# Changing a minibinder against a Curtobacterium antitoxin domain

The target is the antitoxin Xre/MbcA/ParS-like toxin-binding domain-containing protein from an unclassified Curtobacterium.

Target sequence: MNDDRRAFLIKSHSITEEQLYRAERNVARGALVLKQLETWMNEAWRTTSMRDTAALLHSSEDELHDAVAKGSLMSVRIGDEERIPTWQLSSRVPGELLPHLDALLPTLLPQWSPTTIGAFFRTRQEDLRDFGSKTPAAWLDDGGDPEAILRIIEAAERR

Starting binder: MSKYLKELLDLVKKFIEKQKKKGNPEDTRSFLILVDIVLDIYEKDPKADKKIKKLLDIMRIFFGIK

The two are predicted to dock like this:
């Protein structure tokens, strides 16, 4: 950070020198990079609140928290707020989740970050072909066999 | 979503779009430093609304983002 910006932030009491030093070190060591922010931002804009999700699914927030705890629904934390990535919602049937999330998420959640899982479900896979390659989310929404997705996951783990 | 977390995410979106057109490595580094600070404040004290708002406004000025 240039000297003018540093001096302004310190003199205005907007940040402390300790906060600045720690953040500079985190950025220098690659703990936060623009690519991760871009991915995170895309995930946040493609999420819906726990309240709105409950309303959409004709459910309660308590039921959604239970589903997340059981691994049948995935949430992400954007700052201090828990939100639901919308790729899990059916585009075909309003008010429903994609089928078979409960069969897939428990395999992935112990091994993959929510960002990686979200990226996987939105990336076209050559092995998911019906009429051109499909994303895992589109595959499930179209009634595809979740075993095809499990085979892709298993192949990736052996590599 | 907190009002100020939503403002941060909007600011990140606009910065990324701006950097894709006219990238500046020093601005990218400075921006990431401030995002890291805002997220740390928010994690430790989510009710620090005035401090977070002040930092977001400064970031708009520093990086020319509305």
């Amino acid at each position: 950070m240039n000297d003018d910006r540093r001096a302004f932030l310190i003199k205005s009491h907007s940040i402390t020198e300790e906060q600045l030093y720690r953040a500079e070190r985190n950025v220098a060591r690659g703990a936060l990079v623009l690519k991760q922010l871009e991915t995170w931002m895309n995930e946040a804009w493609r999420t819906t609140s726990m309240r709105d999700t409950a309303a959409l699914l004709h459910s309660s927030e308590d039921e959604l928290h239970d589903a997340v705890a059981k691994g049948s629904l995935m949430s992400v934390r954007i700052g201090d707020e828990e939100r639901i990535p919308t790729w899990q919602l059916s585009s075909r049937v309003p008010g429903e989740l994609l089928p078979h999330l409960d069969a897939l998420l428990p395999t992935l959640l112990p091994q993959w970050s929510p960002t990686t899982i979200g990226a996987f479900f939105r990336t076209r896979q050559e092995d998911l072909r019906d009429f051109g390659s499909k994303t895992p989310a589109a595959w499930l929404d179209d009634g595809g066999d979740p075993e095809a997705i499990l085979r892709i996951i298993e192949a990736a783990e052996r590599r | 979503m907190s009002k100020y977390l939503k403002e941060l995410l909007d600011l990140v979106k606009k910065f990324i779009e701006k950097q894709k057109k006219k990238g500046n490595p020093e601005d990218t580094r400075s921006f990431l430093i401030l995002v890291d600070i805002v997220l740390d404040i928010y994690e430790k004290d989510p009710k620090a609304d005035k401090k977070i708002k002040k930092l977001l406004d400064i970031m708009r000025i520093f990086f020319g983002i509305k």

All structures and effects on binding described here came from a prediction model, not from laboratory measurements.

## Round 1

Changing the binder's D to Y at position 36, in helix 2, was predicted to be helpful. The aspartate had packed against target A23 and hydrogen-bonded to target N26. Tyrosine kept both interactions and also packed against N26, so its ring probably added contact surface without sacrificing the polar link. This design became the template, the best so far and the basis for further changes.

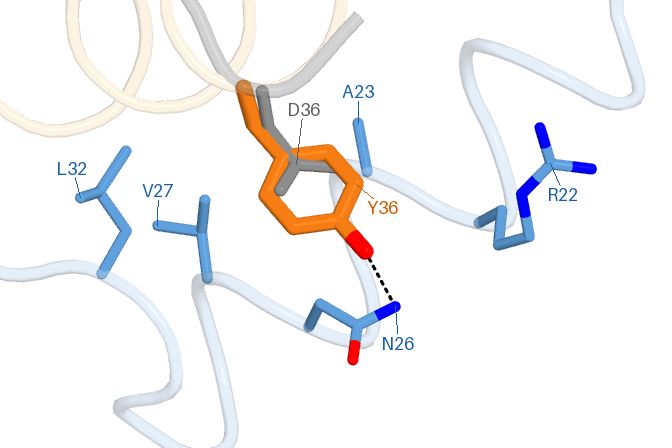
D to Y at position 36 near target A23 and N26, with the old side chain gray, the new one orange and target residues blue. Each close-up shows one of several predicted models, with close polar atoms joined by dashes; the description keeps to bonds found in a majority of the models.

## Round 2

Two changes in helix 3, F to Y at position 62 and F to L at position 63, made the modelled interaction much weaker. Binder F62 had packed against target R5, F8 and L9, whereas tyrosine held only R5, through packing and a hydrogen bond. Leucine lost F63's faint touch on R5. Reduced hydrophobic packing is a plausible cause, though neither change was tested alone. Both were discarded.

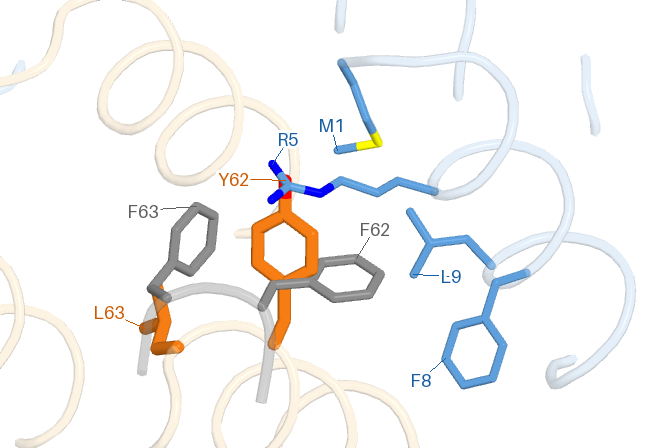
F to Y at position 62 and F to L at position 63, with target R5, F8 and L9.

## Round 3

S to D at position 30, in helix 2, was computed to be favorable. Serine had only grazed target M1 and R5. Aspartate packed against both, hydrogen-bonded to the backbone of target N2 and formed a salt bridge with R5. A negative charge seems well suited beside this arginine, which already paired with binder D27. The change joined the template.

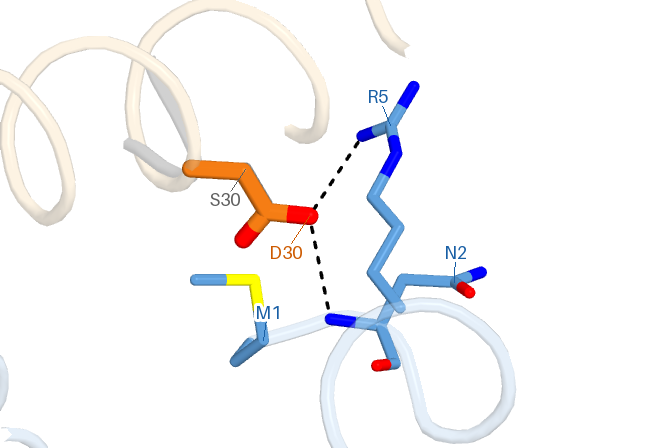
S to D at position 30, with target M1, N2 and R5.

## Round 4

The modelled interaction got weaker with I to M at position 16, in helix 1. Isoleucine had rested against target L34 and E38, while methionine contacted target M41 instead. The longer, more flexible side chain apparently fitted the original spot less well, and the template kept isoleucine.

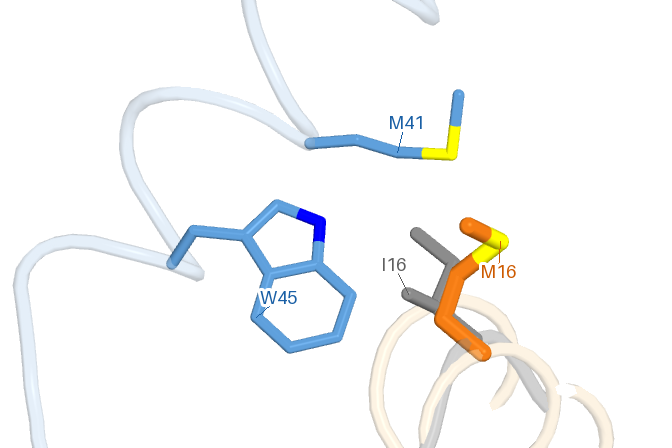
I to M at position 16 near target M41 and W45, with the old binder overlaid on the new pose.

## Round 5

Combining K to S at position 20 with Y to Q at position 36 was predicted to be very harmful. Serine gave up the salt bridge from binder K20, in helix 1, to target E38. Glutamine still packed against target A23 and N26 but lacked the hydrogen bond. Helix 1 also lost contacts with target L34, M41 and A44. Either change could have been responsible, and neither was kept.

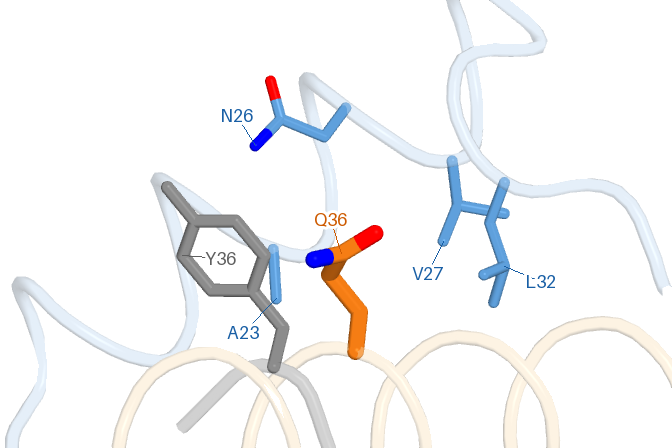
Y to Q at position 36, with target A23 and N26.

## Round 6

L to D at position 9, in helix 1, was computed to be unfavorable. Leucine had packed against target W40, M41 and A44, but aspartate reached only M41. A short, charged side chain probably covers this hydrophobic patch poorly and is costly to remove from water. The template stayed as it was.

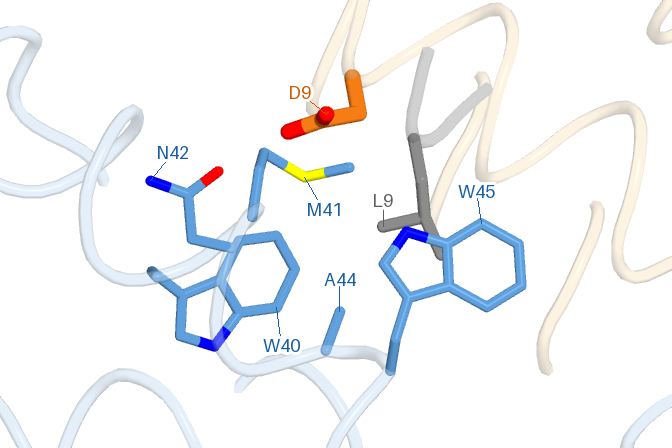
L to D at position 9, with target W40, M41 and A44.

## Round 7

P to E at position 46, in a binder loop, was predicted to be harmless, though no improvement. Proline had touched target D80, and glutamate found no lasting partner. That contact therefore seemed to contribute little. The change was not adopted.

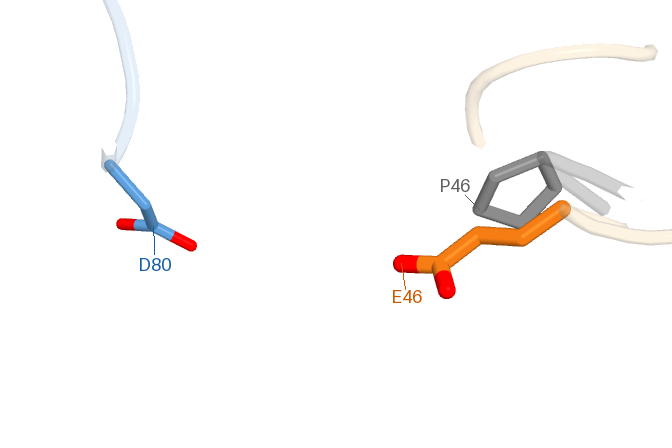
P to E at position 46, with target D80.

## Round 8

With D to T at position 10, in helix 1, the modelled interaction stayed about the same. Both side chains merely brushed target W45, which may explain why removing the charge mattered so little. The template retained aspartate.

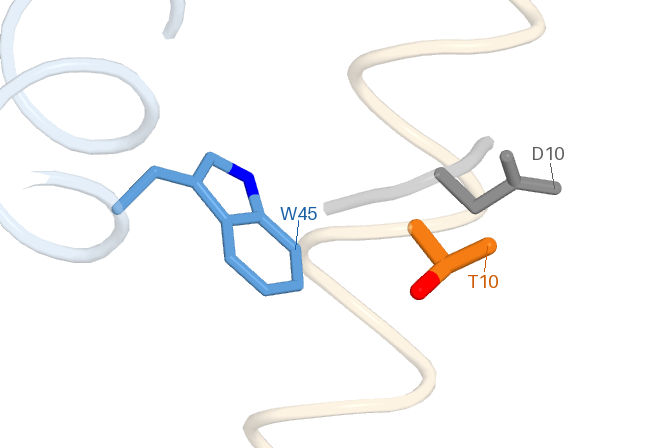
D to T at position 10, with target W45.

## Round 9

Together, K to L at position 6 and K to R at position 54 made the modelled interaction stronger. In helix 1, leucine lightly touched target W45, where lysine had made no stable contact. In helix 3, arginine only skimmed target S12 and S14, losing lysine's hydrogen bond to the S12 backbone. Binder L5 and L39 also lost contact with target W40. These contacts did not explain the gain, and neither change could be credited alone. Both entered the template.

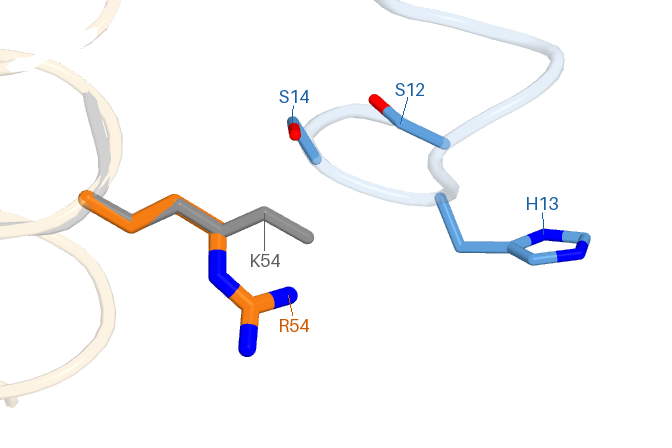
K to R at position 54 near target S12 and S14, with the old binder overlaid on the new pose.

## Round 10

I to R at position 16 was predicted to be harmful. Isoleucine had packed against target E38; arginine did so too, adding a salt bridge to it and contact with target K35. However, binder L8 and L9 lost target W40, and binder L9 also lost target A44. The long side chain may have shifted helix 1, costing more in packing than the charge pair returned. The change was dropped.

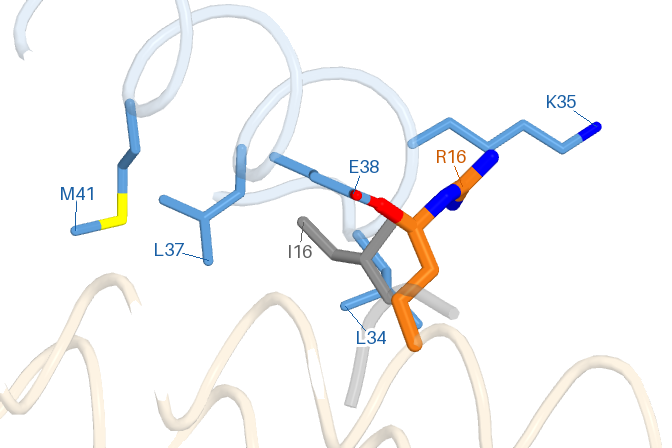
I to R at position 16, with target K35 and E38.

## Round 11

I to T at position 37, in helix 2, was computed to be roughly neutral. Isoleucine had packed against target I15, L20 and A23, whereas the smaller threonine made only glancing contact with I15, Q19 and A23. The contacts did not reveal why this loss was tolerated. The template was unchanged.

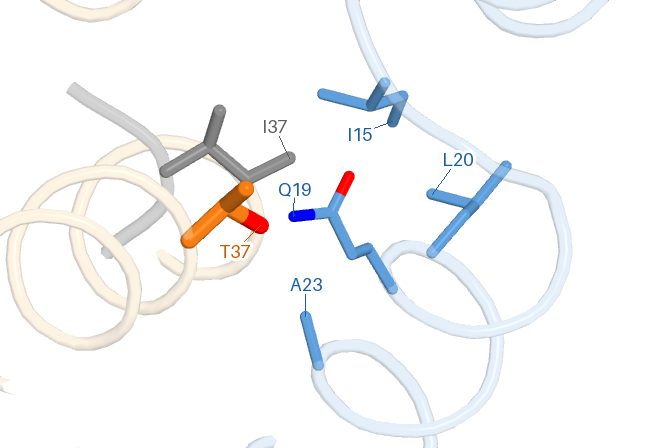
I to T at position 37, with target I15, Q19, L20 and A23.

## Round 12

The pairing of D to E at position 10 with I to K at position 16 was computed to be unfavorable. Glutamate lost the packing that binder D10 had by then made against target W45. Lysine touched target L34 and formed a salt bridge with E38, but binder L8 and L9 lost the same contacts as in round 10. That echo suggested position 16 as the cause, without isolating it. Neither change went forward.

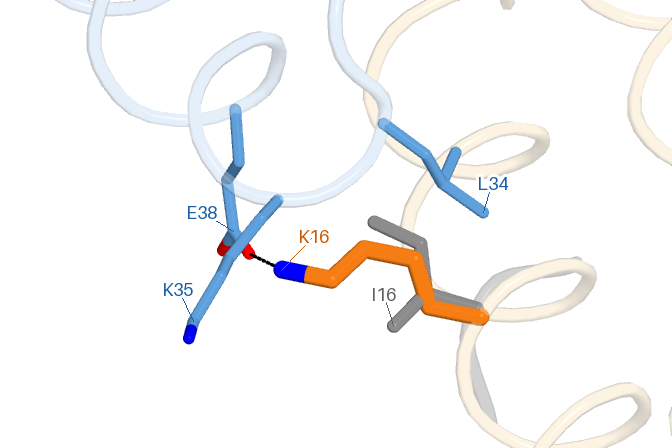
I to K at position 16 near target L34 and E38, with the old binder overlaid on the new pose.

## Round 13

The modelled interaction became far weaker after L to Y at position 32, in helix 2. Leucine had nestled among target V27, L32, V33, L34 and L37. Tyrosine lost V33 and L37, and helix 1 lost contacts with target W40 and A44. This hydrophobic cluster probably could not accommodate a large ring with a polar tip. Leucine stayed in the template.

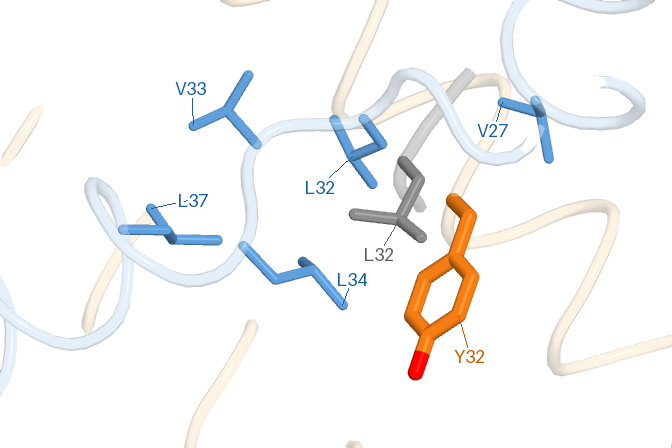
L to Y at position 32, with target V27, L32, V33, L34 and L37.

## Round 14

D to Y at position 30 was predicted to be strongly harmful. Tyrosine packed against target M1 and R5 but lost aspartate's salt bridge to R5 and its hydrogen bond to the N2 backbone. Since serine had also fared worse than aspartate, the site appeared to reward a compact negative group. The change was set aside.

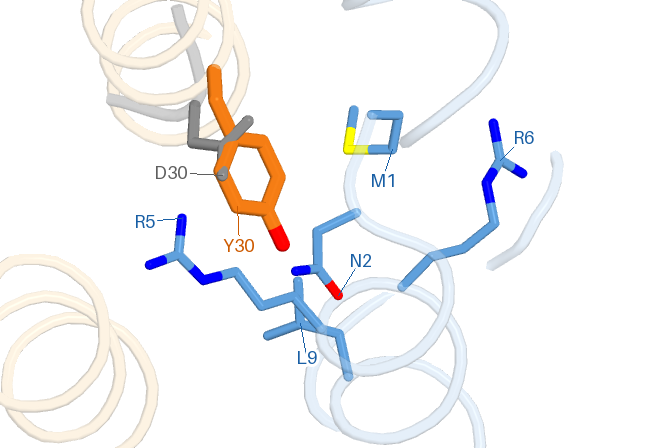
D to Y at position 30, with target M1, N2 and R5.

## Round 15

L to D at position 34, in helix 2, was computed to be highly unfavorable. Leucine had packed against target M1 and L9. The variant could not be placed reliably on the target, so its contacts were unknown. Putting a charge against those nonpolar side chains was a likely cause. The template kept leucine.

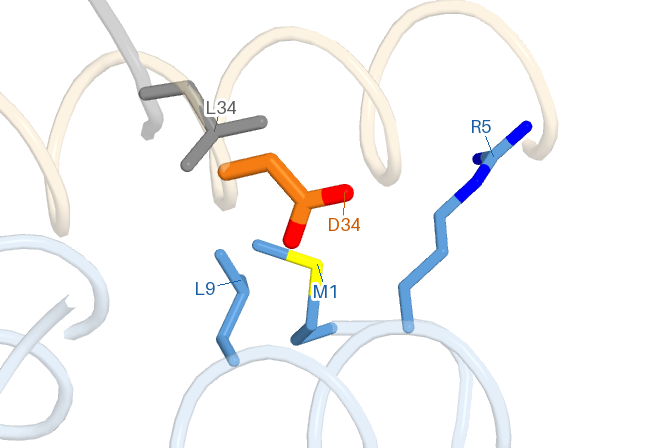
L to D at position 34 near target M1, R5 and L9, with the variant overlaid on the earlier design's pose.

## Round 16

L to F at position 9 left the modelled interaction weaker. Phenylalanine kept leucine's contacts with target W40 and M41 but exchanged A44 for W45. Binder L8, K13 and L32 lost contact with target W40, M41 and L37, respectively. With aspartate also unfavorable here, the site seemed to need leucine's shape as well as its hydrophobicity. The change was not kept.

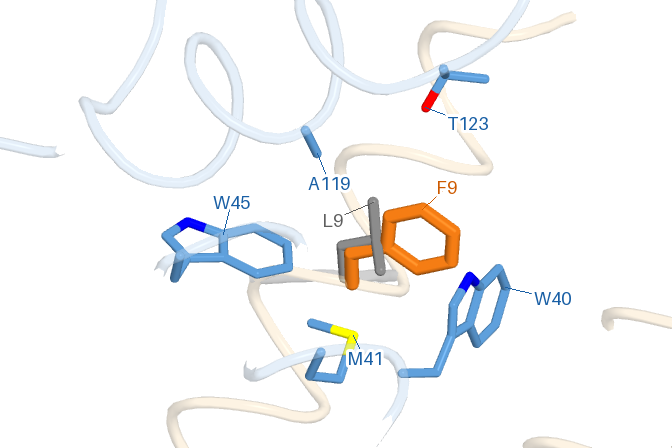
L to F at position 9 near target W40, M41 and W45, with the old binder overlaid on the new pose.

## The final design

The best design was the template from round 9, carrying K to L at position 6, S to D at position 30, D to Y at position 36 and K to R at position 54. It was predicted to bind far better than the starting binder, with a confidently modelled interface.

Final binder: MSKYLLELLDLVKKFIEKQKKKGNPEDTRDFLILVYIVLDIYEKDPKADKKIKRLLDIMRIFFGIK

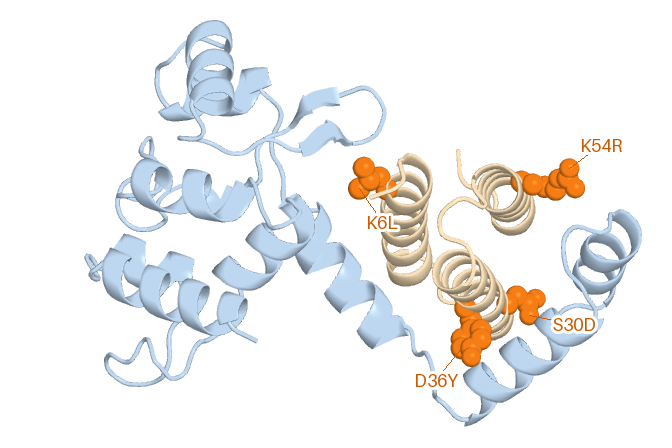
The final complex, with the target pale blue, the binder pale orange and side chains that differ from the start as orange spheres.

## What this target wants

The predictions favor well-fitted aliphatic side chains on the target's hydrophobic patches: binder L9 against target W40, M41 and A44, binder L32 in the cluster around target V27 and L37, and binder L34 against target M1 and L9. Isoleucine was preferred at position 16. Binder F62, against target R5, F8 and L9, also looks worth keeping, although it was never changed alone.

Among polar contacts, the predictions favor aspartate at position 30, paired with target R5 and the N2 backbone, and tyrosine at position 36, packing and hydrogen-bonding with target N26. They support L6 and R54 only as a pair. Positions 10, 37 and 46 each tolerated a substitution.

The predictions argue against aspartate at positions 9 and 34, aromatic rings at positions 9, 30 and 32, and long side chains at position 16, even those that gain a salt bridge to target E38.